# Mutational analysis of a nanobody against a Fodinibius HPt domain

The target was an HPt domain-containing protein from *Fodinibius*.

Target sequence: MTDLSYLREIAMGDDSIVIEATEAFLENTPATIENIQKYYKDGEWQKLYKQAHKIKPNLKYMGMERAHELILDIEEQANTGKISDDLGDKISEFCSLNKQALKELSDKIEALKA

Starting nanobody, numbered sequentially along the chain: EVQLQASGGGLVQPGGSLRLSCAASGITISNAIMSWYRQAPGKQREVVATINRLGNTLYQDSVEGRFTISRDMAKNTVYLQMNSLKPEDTAVYFCNATLTSRGTEEYWGQGTQVTVSS

Co-folded model of the target and the binder:
């Protein structure tokens, strides 16, 4: 459910871009999804917005289409403060997809560096 | 603070040319993937041209052969040379900087209007 083909396409032979972006995703994403859950629970909509906005391009470059769709909606709701009844479910799905992605990308990065 | 200042848009007849400029501050463009995007009324913003840190380029099929992305490292500026312009190229054009060193970070410039009309 991750796909590095777009990232490789824009890297255009600069393999360090693919490795660098993937390593940074692996390092930063656990804290980001924890913060998203916390800010949603605490009603900190502007902080939620900032986290969503920050991770959004990462999801695009890791090819995580469903997670990207979810974060666009999360970002929009956080930005306006108009929170749907099912936002919590969307955040739960988003976090689950990112946890799966972390496992997949850990395997892929080892292969890329081999 | 990262700032991208896009300029060079205007009104041009079909078949004409324009050169867009994107002056960057707060980043060094050699450390970023630089792109031009465009957004026509009622349409989604779409990537038009990209130049990576090595200077390699990638173009949307509809503009390949007509548009050229380039960089001036001394001026920290990215250009989009647009030749053989068509009415379909009418859009607001935006420059984008993407950095990958601490996760993917994107920065956007203000748009510059390009209008191709007789």
């Amino acid at each position: 459910m991750t796909d590095l083909s777009y990232l490789r396409e824009i890297a255009m032979g600069d393999d360090s871009i693919v490795i660098e972006a993937t390593e940074a995703f692996l390092e930063n994403t656990p804290a980001t999804i924890e913060n998203i859950q916390k800010y949603y629970k605490d009603g900190e909509w502007q902080k939620l917005y900032k986290q969503a906005h920050k991770i959004k391009p990462n999801l695009k470059y890791m090819g995580m289409e469903r997670a990207h769709e979810l974060i666009l909606d999360i970002e929009e709701q956080a930005n306006t403060g108009k929170i749907s009844d099912d936002l919590g479910d969307k955040i739960s799905e988003f976090c689950s997809l990112n946890k799966q992605a972390l496992k997949e990308l850990s395997d892929k990065i080892e292969a890329l560096k081999a | 603070e990262v700032q991208l200042q896009a300029s060079g848009g205007g009104l041009v007849q079909p078949g004409g040319s324009l050169r867009l400029s994107c002056a960057a501050s707060g980043i060094t463009i050699s450390n970023a993937i630089m792109s031009w995007y465009r957004q026509a009324p009622g349409k989604q913003r779409e990537v038009v041209a990209t130049i990576n840190r090595l200077g390699n380029t990638l173009y949307q099929d509809s503009v390949e052969g007509r548009f050229t992305i380039s960089r001036d490292m001394a001026k920290n500026t990215v250009y989009l040379q647009m030749n053989s312009l068509k009415p379909e190229d009418t859009a607001v054009y935006f420059c984008n900087a993407t950095l990958t060193s601490r996760g993917t970070e994107e920065y956007w410039g203000q748009g510059t209007q390009v209008t191709v009309s007789s």

All structures and effects described here were predicted computationally rather than measured.

## 1. N56D+T100R

Introduced into the starting nanobody, the first parent sequence, N56D+T100R was predicted to be harmful. In CDR2, N56 had contacted target M12 and hydrogen-bonded to its backbone, while T100 in CDR3 had hydrogen-bonded to target E20 and rested against A21. The variant could not be placed reliably on the target, and neither mutation could be blamed individually.

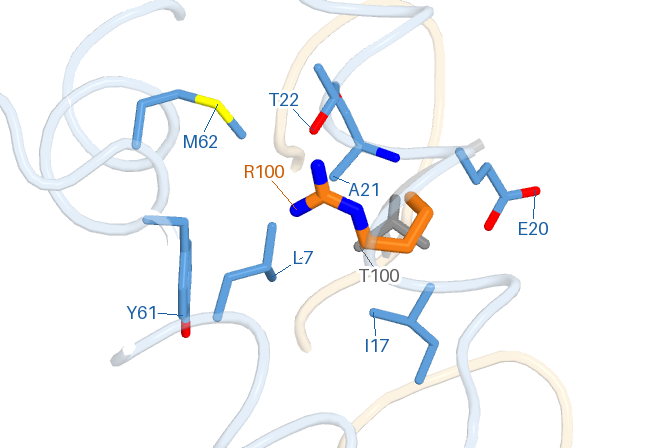
T100R laid onto the parent's pose near target E20 and A21, with the old side chain gray, the new one orange and target residues blue. Throughout, dashed lines are the polar contacts of just the one model drawn; only those that persist from model to model count as bonds in the text.

## 2. G103L

G103L underperformed in silico. This CDR3 glycine had only grazed target A24, N28 and N58, and leucine left the binding mode uncertain. The loop may need glycine's small size or backbone freedom.

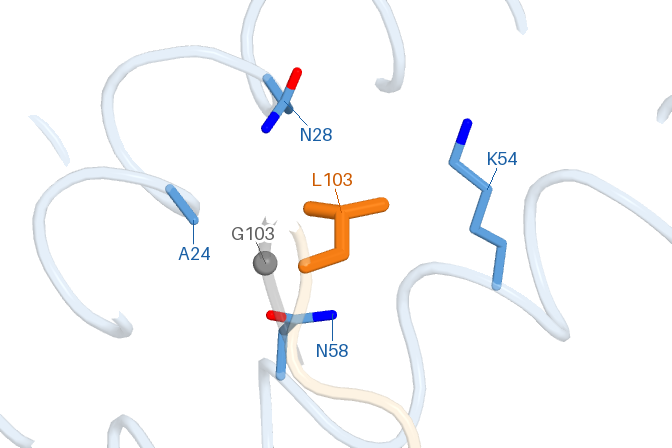
G103L beside target A24, N28, K54 and N58.

## 3. N52V

N52V was predicted to destabilize the complex. N52 in CDR2 had touched target M12 and hydrogen-bonded to the backbone of A11 and M12. A valine side chain cannot form such bonds, which may explain why no dependable pose emerged.

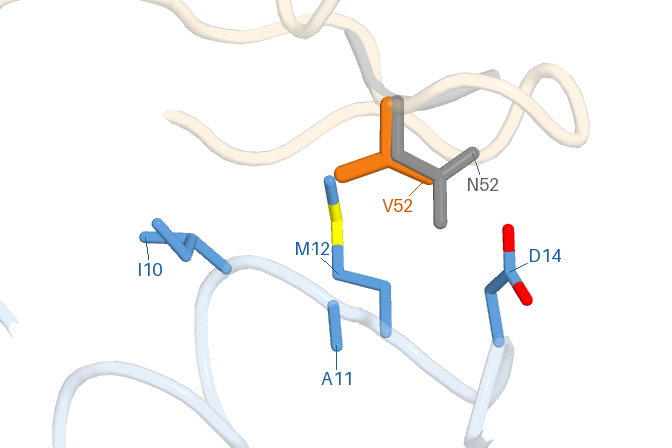
N52V overlaid on the parent's pose near target A11, M12 and D14.

## 4. T100R

On its own, T100R was predicted to be harmful. Arginine might have paired with target E20, the threonine's hydrogen-bond partner, but the model found no convincing arrangement. The site against target A21 probably suited a shorter side chain.

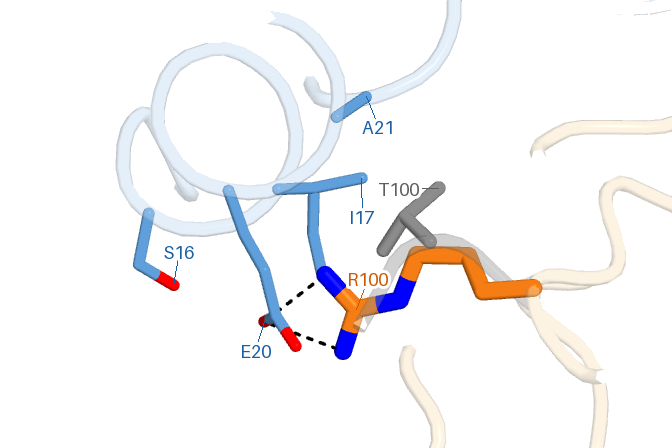
T100R among target S16, I17, E20 and A21.

## 5. R53T+R102D

The R53T+R102D variant underperformed in silico. R53 in CDR2 had formed salt bridges with target D14 and E20, hydrogen-bonded to S16 and leaned on I17, whereas R102 in CDR3 had merely brushed target A24 and N28. The new pose was unresolved, but losing positive charge near an acidic patch was a plausible cause.

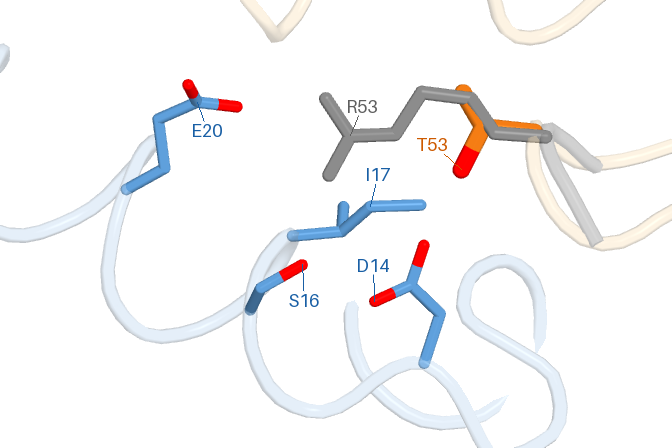
R53T superimposed on the parent's pose with target D14, S16, I17 and E20.

## 6. R102Q

R102Q was predicted to be harmless, but offered no gain and was not retained. Arginine's marginal contacts with target A24 and N28 gave way to no persistent contact, suggesting that it had contributed little.

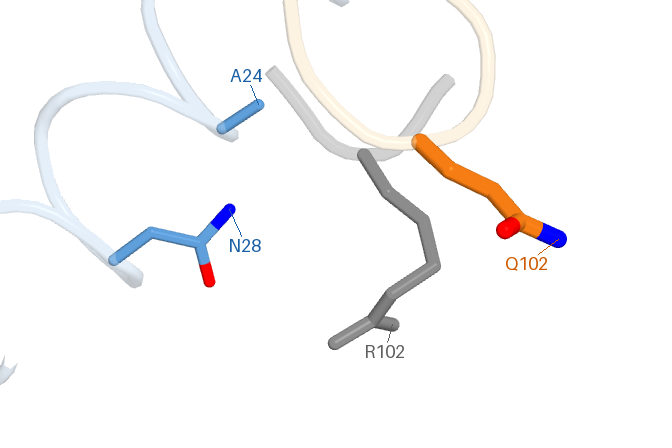
R102Q near target A24 and N28.

## 7. T100Q+R102K

Together, T100Q+R102K were predicted to destabilize the complex. No trustworthy pose was obtained. Since binder position 102 had tolerated glutamine, suspicion fell on disturbance of the hydrogen bond from T100 to target E20, although T100Q was not tested alone.

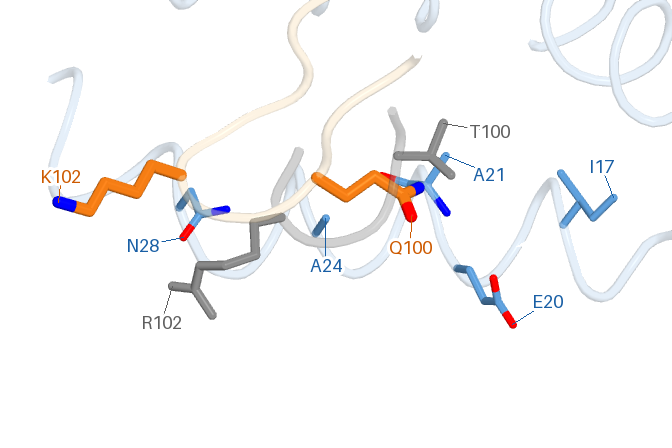
T100Q+R102K with target E20, A21, A24 and N28.

## 8. R53V

R53V was predicted to be harmful. Valine could reproduce neither the salt bridges to target D14 and E20 nor the hydrogen bond to S16, and the nanobody's placement became uncertain. This single mutation supported a role for the arginine itself.

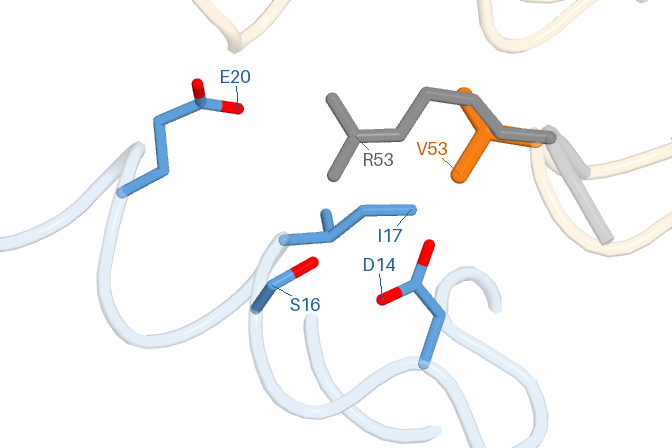
R53V laid onto the parent's pose beside target D14, S16, I17 and E20.

## 9. N52D+G103K

In silico, N52D+G103K underperformed the parent sequence. Its contacts could not be established. Aspartate lacks the amide donor that binder N52 could offer the backbone of target A11 and M12, and lysine added bulk to CDR3, so either mutation might have been responsible.

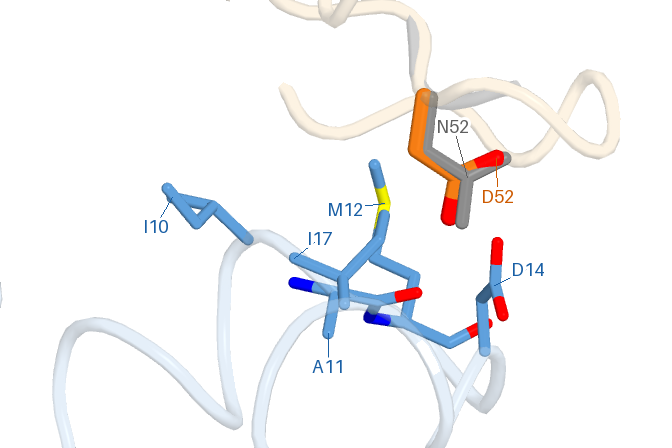
N52D overlaid on the parent's pose near target A11, M12 and D14.

## 10. E106M

A less stable complex was predicted for E106M. In CDR3, E106 had lain against target P57 and formed a salt bridge with K60. Uncharged methionine yielded no reliable pose, consistent with the charge pair helping to position the loop.

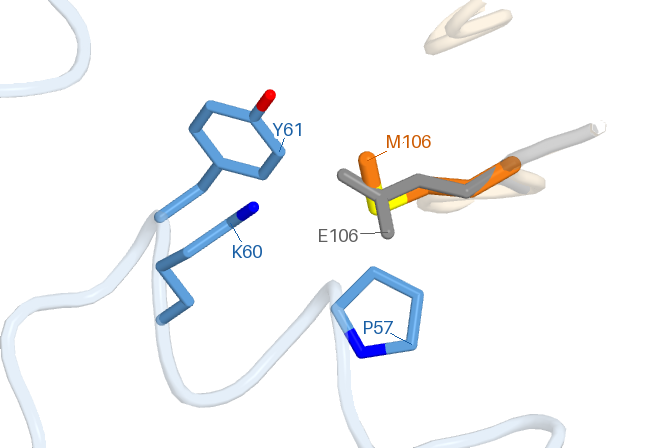
E106M superimposed on the parent's pose with target P57, K60 and Y61.

## 11. G103F

G103F was predicted to be harmful. As with leucine, a large residue in place of the glycine near target A24, N28 and N58 left the pose undetermined. Crowding or loop strain would fit all three replacements tried here.

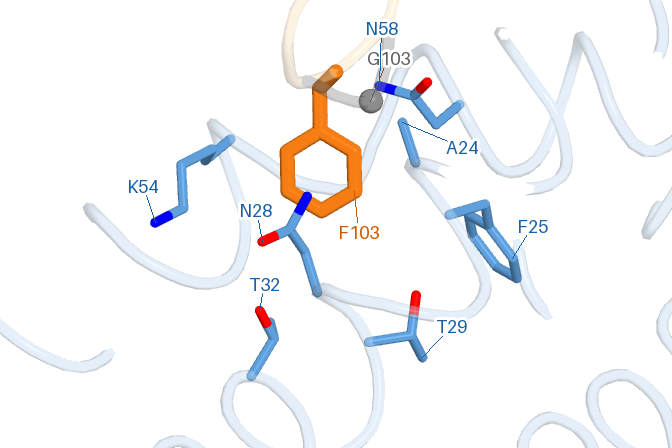
G103F among target A24, F25, N28, K54 and N58.

## 12. N56R+T57I

N56R+T57I was predicted to be neutral, and the starting nanobody remained the parent sequence. Like asparagine, R56 contacted target M12 and hydrogen-bonded to its backbone, while its CDR2 neighbour at 57 only skimmed M12 before and after. The preserved contacts matched the unchanged outcome.

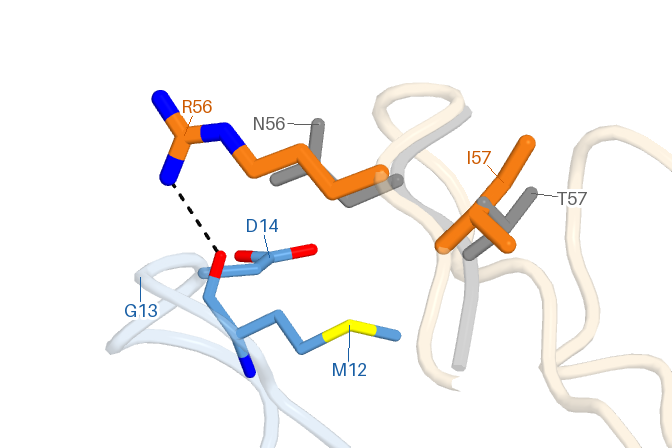
N56R+T57I beside target M12, G13 and D14.

## 13. T98I

T98I was predicted to be helpful and entered the parent sequence. Both residues at this CDR3 position rested against target Y61. With the partner unchanged, the gain may have come from presenting a larger, nonpolar surface to the aromatic ring.

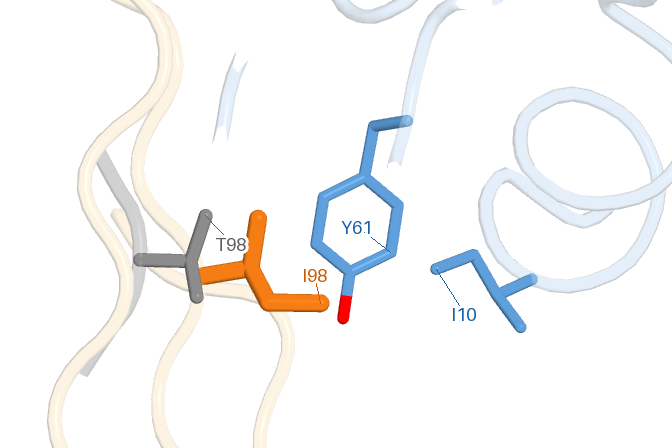
T98I with target I10 and Y61.

## 14. N56R+T104I

Added to T98I, N56R+T104I was predicted to stabilize the complex greatly, and both mutations were carried forward. In CDR3, I104 kept threonine's contacts with target P57, N58 and Y61 and its backbone hydrogen bond to N58, while also reaching A21. Binder position 56 gave up target M12 and only grazed D14.

The pose also shifted. Binder V47 met target M12, and binder N52 exchanged its hydrogen bond to the backbone of target A11 for one to D14, gaining contact with I17. Binder I33 and T50 parted from target I10 and M12, respectively. Better hydrophobic packing by I104 was a plausible explanation, given the neutral result of N56R+T57I, but neither mutation was isolated.

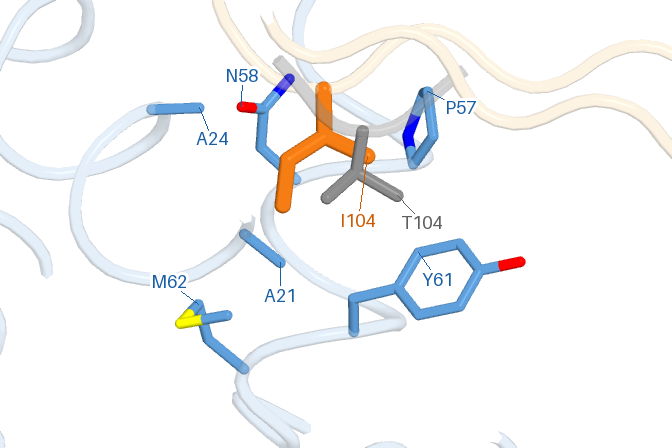
T104I among target A21, P57, N58 and Y61.

## 15. R102E+I104L

R102E+I104L underperformed the new parent sequence by a wide margin in silico. L104 retained target A21, N58 and Y61 but lost P57, and binder N52 and T100 lost their hydrogen bonds to target D14 and E20. New contacts, including a backbone hydrogen bond from E102 to target K54, evidently did not compensate. Leucine's different branching, the charge reversal or both may have unsettled CDR3.

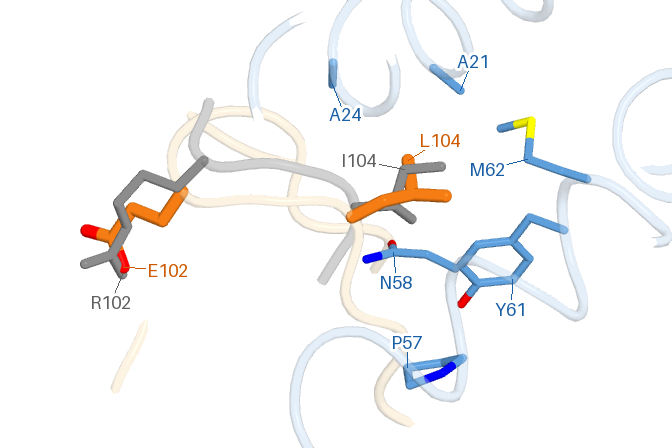
R102E+I104L with target A21, P57, N58 and Y61.

## 16. L58K+I98M

L58K+I98M outperformed the parent sequence in silico and replaced it. Binder K58 in CDR2 kept leucine's contacts with target M12 and D14, M98 stayed against target Y61, and binder T50 gained a hydrogen bond to the backbone of target I10. Lysine may have complemented the acidic D14, although no salt bridge appeared, or flexible methionine may have fitted the ring better. Their contributions could not be separated.

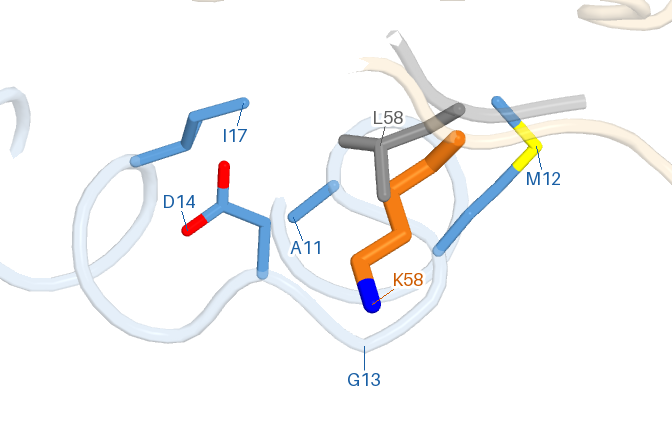
L58K near target M12, G13 and D14.

## 17. S101G

S101G was predicted to be harmless, without benefit, and was not adopted. Serine and glycine alike made only glancing contact with target N28, suggesting that this CDR3 side chain mattered little.

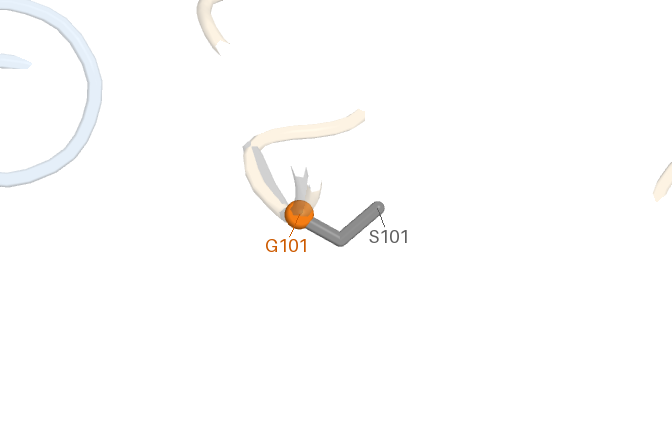
S101G, with no target residue close enough to be drawn.

## The resulting design and the target's preferences

The best design was variant 16, which carried N56R+L58K+T98M+T104I and far outperformed the starting nanobody in silico, with a confidently modelled interface.

Final sequence: EVQLQASGGGLVQPGGSLRLSCAASGITISNAIMSWYRQAPGKQREVVATINRLGRTKYQDSVEGRFTISRDMAKNTVYLQMNSLKPEDTAVYFCNAMLTSRGIEEYWGQGTQVTVSS

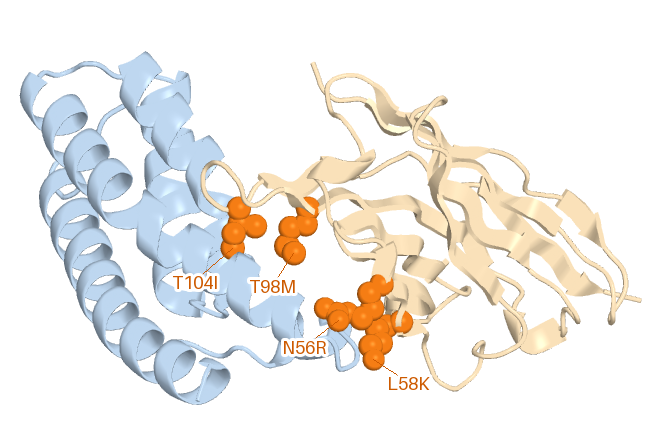
The final complex, with the target pale blue, the binder pale orange and side chains that differ from the start as orange spheres.

Around target A21, N58 and Y61, the predictions favored hydrophobic CDR3 side chains: isoleucine or methionine at 98 and isoleucine at 104, whose backbone hydrogen-bonded to N58. They also favored keeping the short, polar T100 for target E20, the acidic E106 for target K60 and Y61, and glycine at 103.

Against the target's acidic D14 and E20, the predictions favored a polar, positively charged CDR2. In the final model, binder N52 hydrogen-bonded to D14, R53 and R56 formed salt bridges with E20 and D14, respectively, and K58 lay against target M12 and D14. Binder I33, Y37 and V47 added nonpolar contacts with target I17, I10 and M12. Support for R56, K58, M98 and I104 came only from paired mutations.

The predictions argued against valine at binder positions 52 and 53, long side chains at 100, bulk at 103, loss of the acid at 106 and the combination R102E+I104L. Positions 57, 101 and 102 tolerated some changes but yielded no predicted gain.